Researcher: The target is the tRNA-i(6)A37 modification enzyme MiaB from Cyanophyceae, and what we have may be one domain of it.

Target sequence: MKAAERSPRYFGRFEEVLVEGENPRDPSQVMGRTRGNRLTFFTGNLAELKGKVVKVKVTEVRPFSLTGEAVELCVSR

Starting binder sequence, a 71-residue minibinder: NNNGGESEERRRRRAREMIEVAREAARVYKRSKDEEEKREILEDIVAIAFYAGGTDNADEALARIYREALQ

Here is the predicted structure of the unmutated complex.
């Protein structure tokens, strides 16, 4: 009974992720955290996204992390 | 208006927050009866270490959390 899998607010939902690094297990992915301090990974370019908030659709929920797909980049202008 | 010096303190606070998440993950790991969940939790702790590491103190704390979870 995993807390993440029992929380429907994650799977299939959108989360705002502050990007701070790259996924050490998959360099094609960036990683960041949600407002709830949950690590989240998605395909992206760290040089472009670092320090920005990205809207991510969650496609996989793990006990203490999420994986998703970037839906829209919140670009500061 | 901000300078880069004070962002160091914010980075340390963020690292402490993620270390707390790792501690909770290790507690759940030791109580879990689901072997797949346990493996995924360990992978999450490793990811936290890469995310929050980069200072000697954070690296040591996260490595200790990982080793203790395996005991």
């Amino acid at each position: 009974m995993k807390a993440a899998e029992r929380s429907p607010r994650y799977f299939g939902r959108f989360e705002e992720v502050l990007v701070e690094g790259e996924n050490p297990r998959d360099p094609s992915q960036v990683m960041g955290r949600t407002r709830g301090n949950r690590l989240t990974f998605f395909t992206g370019n760290l040089a472009e996204l670092k320090g920005k908030v990205v809207k991510v659709k969650v496609t996989e929920v793990r006990p203490f992390s999420l994986t998703g797909e970037a839906v829209e980049l919140c670009v500061s202008r | 208006n901000n300078n880069g010096g004070e962002s160091e303190e914010r980075r340390r606070r963020r690292a402490r927050e993620m270390i707390e998440v790792a501690r909770e993950a290790a507690r759940v790991y030791k109580r879990s009866k689901d072997e797949e969940e346990k493996r995924e939790i360990l992978e999450d702790i490793v990811a936290i270490a890469f995310y929050a590491g980069g200072t000697d103190n954070a690296d040591e704390a996260l490595a200790r959390i990982y080793r203790e979870a395996l005991q």

Modeller: Every structure and every binding result discussed here comes out of a computer model; none of it has been measured.

Researcher: The first design carries Asn3→Gln/Met18→Phe. What do the old residues touch?

Modeller: Asn3, in the binder's leading loop, has no steady contact with the target. Met18, on helix 1, lies against the target's Asn37 and Leu39. The double mutant is predicted to bind better than the starting design, so both mutations are carried forward and it becomes the incumbent. Phe18 now rests on the target's Arg33 and Asn37, while binder Tyr51 loses a hydrogen bond to Arg33. Gln3 still touches nothing steadily. The broad aromatic ring may suit this patch better than Met did, but the two mutations came together, so the gain can't be assigned to either.

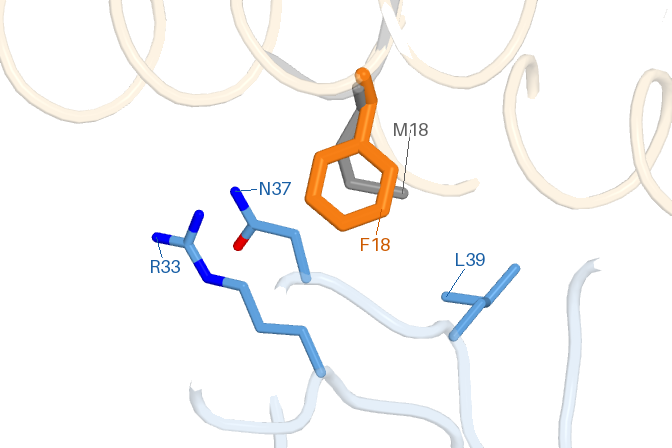
Met18→Phe beside the target's Arg33, Asn37 and Leu39, with the old side chain in gray, the new one in orange and the target's residues in blue. Each close-up shows one of several predicted models, with close polar atoms joined by dashes; the text goes by what most predictions agree on, which may be fewer bonds.

Researcher: Now Glu24→Met, further along helix 1. Glu24 sits against the target's Phe64.

Modeller: This design is far inferior to the incumbent by the score, and the incumbent stays. Met24 has only a marginal contact with Phe64, although binder Ala47 picks up a contact with the target's Pro24. Met is the more hydrophobic residue, yet it doesn't settle on the aromatic ring here. The weakened contact at Phe64 probably matters, though it may not account for so large a drop.

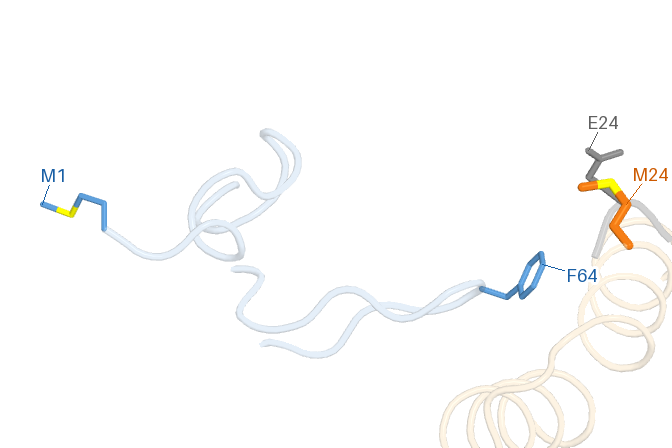
Glu24→Met, with the target's Met1 and Phe64.

Researcher: What about Arg14→Gln, on helix 1?

Modeller: Arg14 forms a salt bridge with the target's Glu20 and also lies against Arg33. With Gln there, the design is predicted to bind worse, and the mutation is dropped. Gln14 makes a hydrogen bond to Arg33 and still leans on it, but the salt bridge to Glu20 is gone, and so is the one between binder Glu17 and Arg33. Gln has no charge to offer Glu20, which is the likely reason.

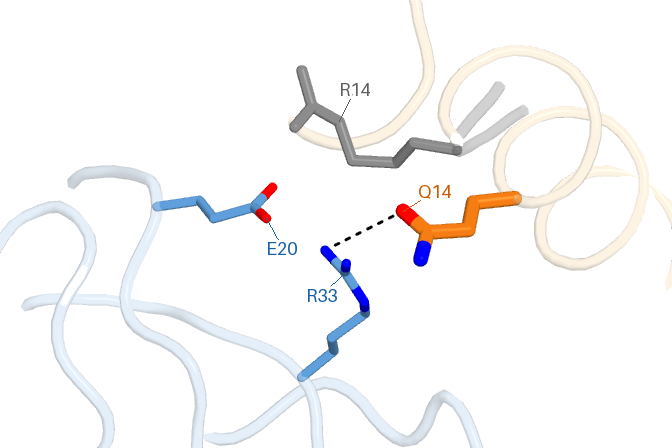
Arg14→Gln, with the target's Glu20 and Arg33.

Researcher: Next is Ala47→Pro, on helix 2. In the incumbent, Ala47 only grazes the target's Leu39 and Phe41.

Modeller: By the score this one is inferior, so Ala47 is kept. Pro47 actually touches more of the target: Pro24, Arg25 and Phe41. Meanwhile binder Asp44, one helical turn earlier, loses its contact with Phe64 and its hydrogen bond to that residue's backbone. Proline fits poorly inside a helix, so a disturbed helix 2 is a reasonable inference.

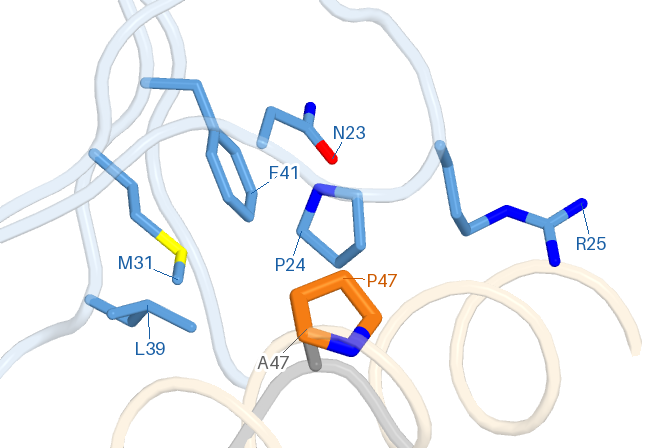
Ala47→Pro, with the target's Pro24, Arg25, Leu39 and Phe41 among the residues drawn.

Researcher: Then a pair, Val28→Ile/Tyr51→Trp. Val28 is on helix 1 against Phe64. What does Tyr51 do?

Modeller: Tyr51, on helix 2, hydrogen-bonds to the target's Glu20 and lies across Glu20, Met31, Gly32, Arg33 and Leu39. The double mutant is predicted to bind far worse, and neither mutation is kept. The model can't place this design on the target with any confidence, so there are no new contacts to read. Both new side chains are larger than the old ones, and crowding is possible, but the pair doesn't show which mutation does the harm.

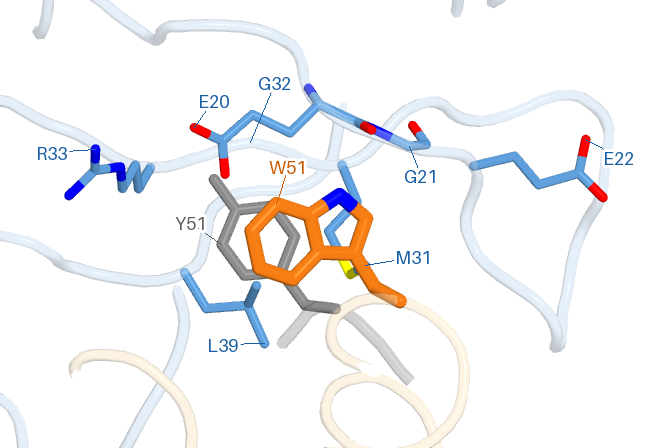
Tyr51→Trp, with the target's Glu20, Met31, Gly32, Arg33 and Leu39 among the residues drawn.

Researcher: Phe18→Met/Val28→Ala puts Met back at position 18 and trims position 28. Phe18 touches Arg33 and Asn37; Val28 touches Phe64.

Modeller: The design scores as inferior to the incumbent, which remains in place. Met18 shifts to Leu39 and gives up Arg33 and Asn37, while Ala28 keeps a contact with Phe64. Binder Arg14 also ends up near the target's Arg33, where like charges repel. The smaller Ala probably covers less of Phe64, but the loss can't be divided between the two mutations.

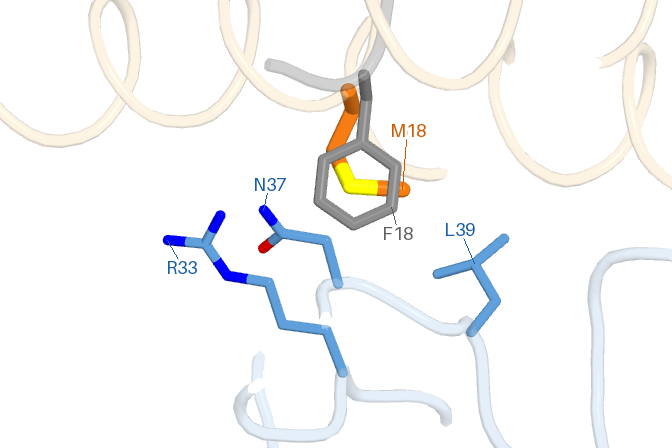
Phe18→Met, with the target's Arg33, Asn37 and Leu39.

Researcher: Back at position 14, Arg14→Ala removes nearly the whole side chain that pairs with Glu20 and rests on Arg33.

Modeller: It is predicted to bind far worse, a bigger drop than Gln gives, so Arg14 stays. Ala14 scarcely reaches Arg33 and makes no salt bridge. The Glu17 salt bridge with Arg33 disappears as well. Phe18 gains Leu39 and Tyr51 gains a hydrogen bond to Arg33, without rescuing the score. Ala has neither the charge nor the length to answer Glu20, which fits the result.

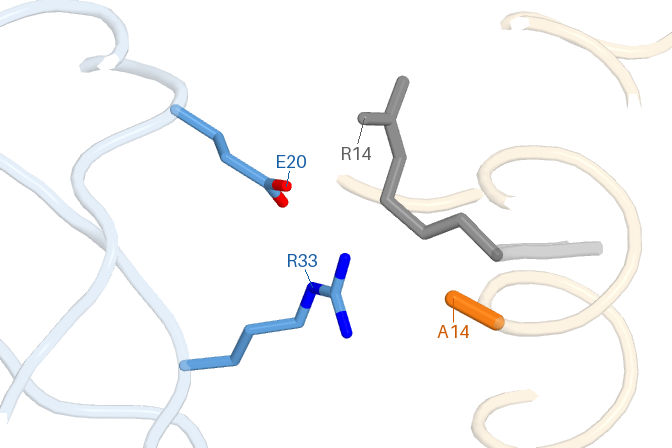
Arg14→Ala, with the target's Glu20 and Arg33.

Researcher: Glu17→Asp keeps the acid but shortens it. Glu17 is on helix 1, paired with Arg33.

Modeller: This design is superior by the score and becomes the new incumbent, now carrying Gln3, Phe18 and Asp17. Asp17 forms the same salt bridge with the target's Arg33. The negative charge clearly still suits that arginine, but the listed contacts don't explain why the shorter acid is preferred.

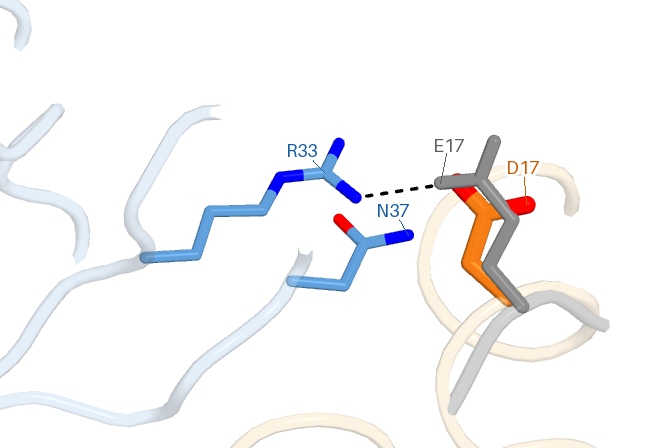
Glu17→Asp, with the target's Arg33 and Asn37.

Researcher: Against that incumbent, Phe50→Leu on helix 2. Phe50 lies on the target's Pro24.

Modeller: The predicted binding is worse, and Phe50 is retained. Leu50 still touches Pro24. Elsewhere there are even additions: Arg14 rests on Glu20, Asp17 touches Asn37, and Tyr51 hydrogen-bonds to the backbone of Arg33. Leu is smaller and lacks the flat ring, so it may cover the proline less well, but the contact list doesn't show that directly.

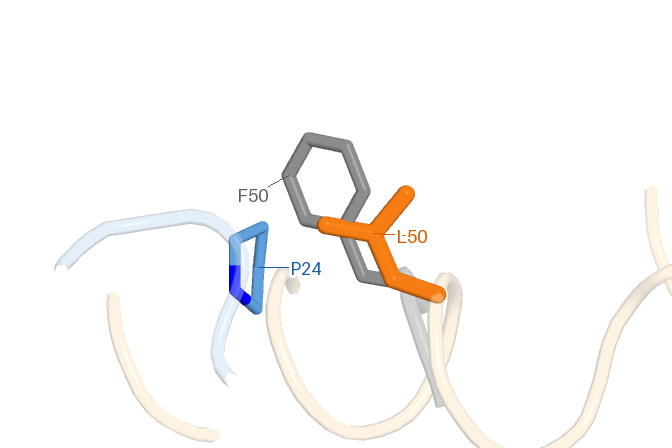
Phe50→Leu, with the target's Pro24.

Researcher: Gly4→Pro/Tyr51→Phe combines a loop residue that has no steady target contact with the tyrosine that bonds to Glu20.

Modeller: This pair is inferior to the incumbent by the score, and neither mutation is adopted. Pro4 touches nothing steadily. Phe51 covers the same five target residues as Tyr51 did, but the hydrogen bond to Glu20 is gone, because phenylalanine lacks the hydroxyl group. That missing bond is the likeliest cost, though this design alone can't rule out a part for Pro4.

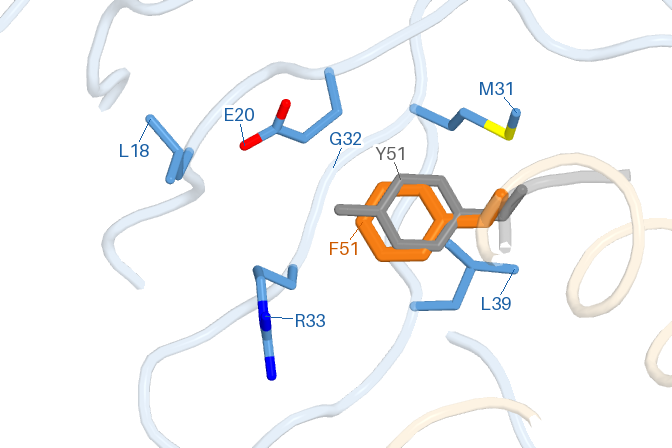
Tyr51→Phe, with the target's Glu20, Met31, Gly32, Arg33 and Leu39 among the residues drawn.

Researcher: So take Tyr51→Phe by itself.

Modeller: Alone, it is predicted to bind far worse, and Tyr51 stays. Phe51 again lies over Glu20, Met31, Gly32, Arg33 and Leu39 without the bond to Glu20. The salt bridges from Asp17 to Arg33 and from binder Glu43 to Arg62 vanish too, while Asp17 gains a hydrogen bond to Asn37. Losing the hydroxyl is the direct change. Why the drop is larger here than alongside Pro4 isn't clear from the contacts.

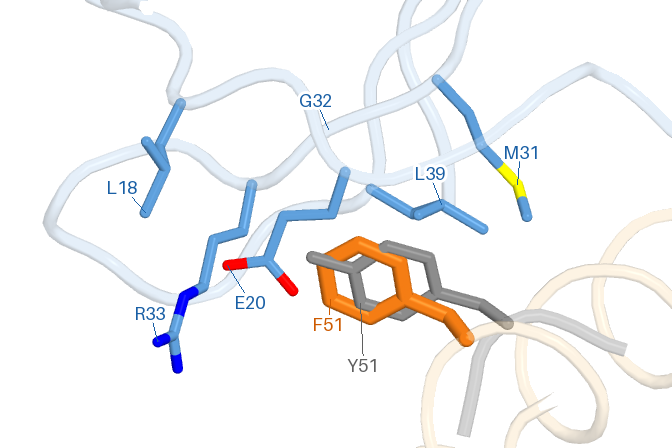
Tyr51→Phe as a single mutation, with the target's Glu20, Met31, Gly32, Arg33 and Leu39 among the residues drawn.

Researcher: Val21→Ala/Ile48→Met changes one residue on each helix. Val21 grazes Asn37 and Phe64, and Ile48 grazes Leu39.

Modeller: The double mutant falls far below the incumbent in predicted binding, and both mutations are discarded. Ala21 keeps only a faint touch on Phe64, and Met48 moves onto Phe64. Phe18 trades Asn37 for Leu39, Glu40 leaves Pro63, and Glu43 gains Arg25. Asp17 loses its salt bridge with Arg33, and Arg14 comes near that same positive charge. The lost charge pairing is a plausible cause; which mutation triggers it remains unknown.

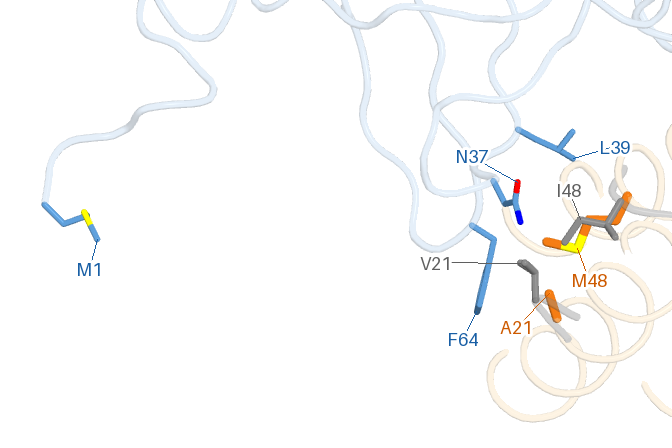
Val21→Ala and Ile48→Met, with the target's Asn37, Leu39 and Phe64 among the residues drawn.

Researcher: And Gly4→Pro alone, in the loop away from the target?

Modeller: It comes out level with the incumbent, so the incumbent is left unchanged. Pro4, like Gly4, has no steady contact with the target, which fits the absence of any real effect.

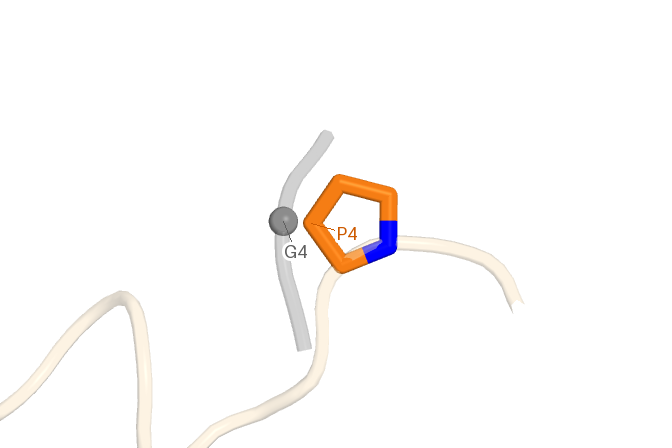
Gly4→Pro, with no target residue close enough to be drawn.

Researcher: Ile48→Leu/Phe50→Leu puts two leucines on helix 2. Ile48 has a slight contact with Leu39, and Phe50 lies on Pro24.

Modeller: By the score this is far inferior, and neither leucine is taken up. The predicted complex isn't confident enough to give contacts. Phe50→Leu is already unfavorable alone, so it may contribute, but the share due to Leu48 can't be read from this pair.

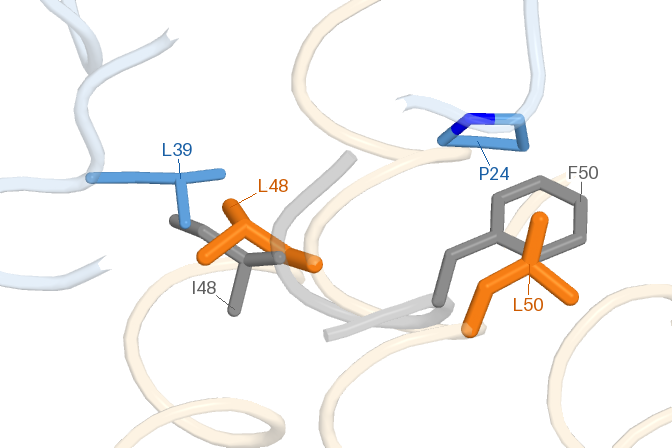
Ile48→Leu and Phe50→Leu, with the target's Pro24 and Leu39.

Researcher: Ala47→Asp/Ile48→Leu pairs that same leucine with an acid at position 47, where Ala47 has only light contact with Leu39 and Phe41.

Modeller: Predicted binding is far worse again, and the incumbent holds. Asp47 does form a salt bridge with the target's Arg25, and Leu48 sits on Leu39. Yet Tyr51 loses its contacts with Gly32 and Arg33, and Phe18 exchanges Asn37 for Leu39. The new charge pair evidently doesn't pay for the rest; perhaps the displaced Tyr51 contacts matter more.

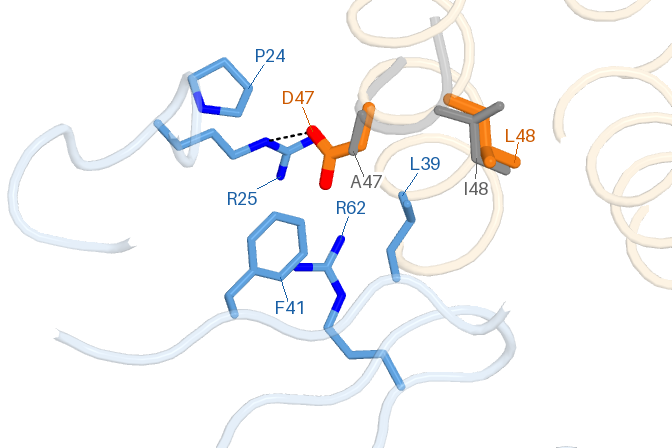
Ala47→Asp and Ile48→Leu, with the target's Pro24, Arg25, Leu39, Phe41 and Arg62.

Researcher: Val28→Met/Tyr51→Phe returns to two positions already seen: Val28 on Phe64, and Tyr51 with its bond to Glu20.

Modeller: This design is also predicted to bind far worse and is set aside. Met28 reaches the target's Ala4 as well as Phe64, and Glu43 gains Arg25. Phe51 keeps Glu20, Met31 and Leu39 but loses Gly32, Arg33 and the hydrogen bond. Since Tyr51→Phe is harmful alone, it probably accounts for much of this; the effect of Met28 stays unresolved.

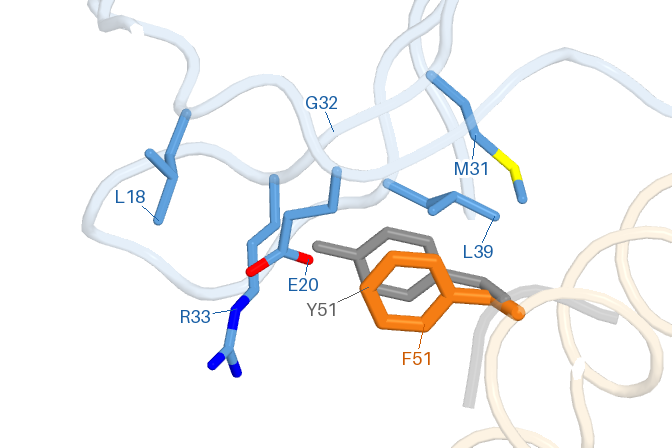
Tyr51→Phe in the design that also carries Val28→Met, with the target's Glu20, Met31, Gly32, Arg33 and Leu39 among the residues drawn.

Researcher: Glu37→Leu, near the start of helix 2. Glu37 just brushes the target's Pro63.

Modeller: The mutation makes the design inferior by the score, so Glu37 is kept. Leu37 makes a fuller contact with Pro63, as a hydrophobic side chain might be expected to. The contacts therefore don't explain the loss.

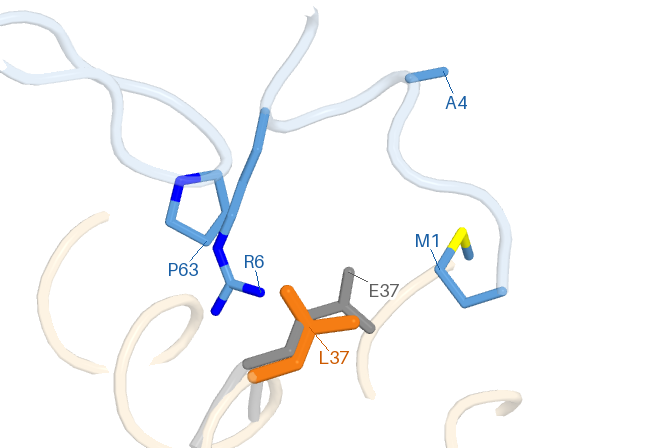
Glu37→Leu, with the target's Pro63 among the residues drawn.

Researcher: Ala47→Tyr/Tyr51→Leu places a large ring at 47 and removes the one at 51. The old contacts are Ala47's light ones with Leu39 and Phe41, and Tyr51's broad ones around Glu20.

Modeller: It is predicted to bind far worse, and neither mutation is retained. No trustworthy placement emerges, so no new contacts can be described. Leu can't make Tyr51's hydrogen bond, and Tyr47 is much bulkier than Ala; either could hurt, and the pair doesn't separate them.

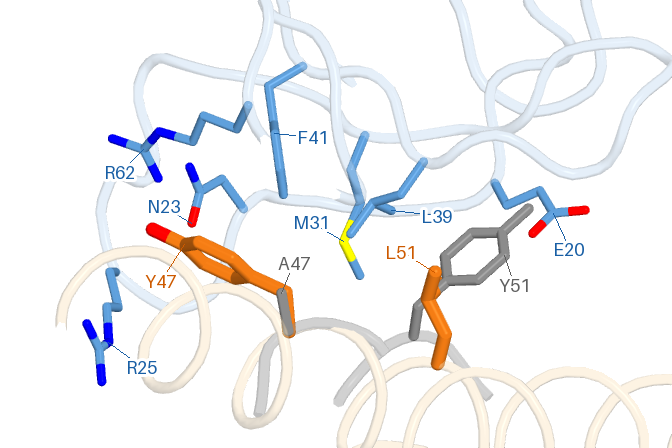
Tyr51→Leu and Ala47→Tyr, with the target's Glu20, Met31, Leu39 and Phe41 among the residues drawn.

Researcher: Arg14→Leu/Glu40→Ala touches both charged ends of the interface. Arg14 pairs with Glu20. What does Glu40 hold?

Modeller: Glu40, on helix 2, forms a salt bridge with the target's Arg62, hydrogen-bonds to it through its own backbone, and lies against Arg62 and Pro63. The double mutant is far inferior by the score, and the incumbent stands. Leu14 touches Arg33 and Ala40 touches Pro63, but both salt bridges are lost. Binder Arg10 also comes near the target's Arg33, an unfavorable match, while Glu43 gains Arg25. Loss of charge pairing is the likely reason, without a way to weigh one end against the other.

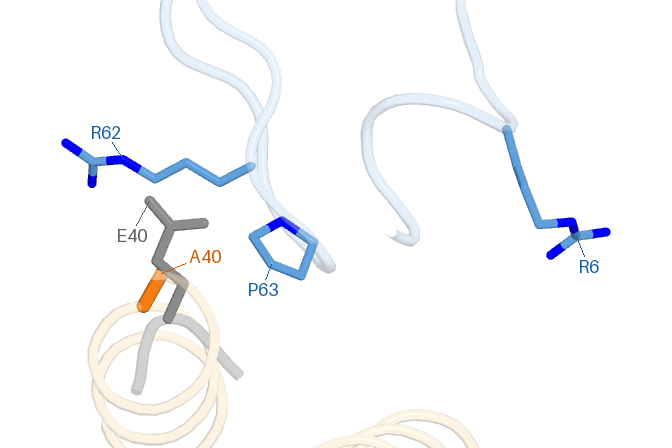
Glu40→Ala, with the target's Arg62 and Pro63 among the residues drawn.

Researcher: Which design is the overall best, then?

Modeller: The incumbent carrying Asn3→Gln, Glu17→Asp and Met18→Phe. It is predicted to bind better than the starting design, with a confident modelled interface.

Final binder sequence: NNQGGESEERRRRRARDFIEVAREAARVYKRSKDEEEKREILEDIVAIAFYAGGTDNADEALARIYREALQ

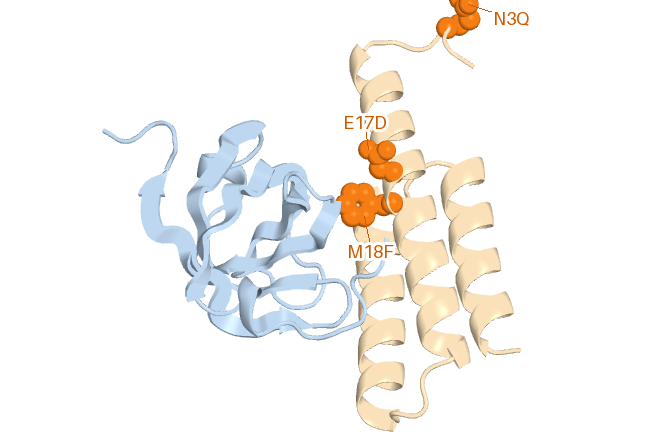
The whole final complex, with the target in pale blue, the binder in pale orange and the side chains that differ from the start as orange spheres.

Researcher: What does this target want from a binder?

Modeller: The predictions favor matching its charges first. Position 14 wants arginine facing Glu20: Gln is worse, Ala far worse, and Leu fails in a pair. Position 17 wants an acid facing Arg33, with Asp preferred to Glu. Glu40, Glu43 and Asp44 face Arg62, but only Glu40 is tested, and only alongside another mutation.

Position 51 wants tyrosine, with both its ring and its hydroxyl. Phe there is far worse alone, and Trp and Leu appear only in failing pairs. Position 18 seems to favor Phe over Met, though both comparisons include a second mutation. Position 50 favors Phe over Leu against Pro24.

Around Phe64, the predictions favor keeping Glu24 over Met. Val28 looks worth keeping, but its replacements are tested only in pairs, as are those at Val21 and Ile48. At 47, small Ala is the safe choice: Pro is worse, while Asp and Tyr fail in combination.

Avoid giving up a charge pair or Tyr51's hydroxyl for extra hydrophobic contact. Added contact isn't enough by itself, as Leu37 and Pro47 show. The loop at position 4 tolerates change, but offers no predicted gain.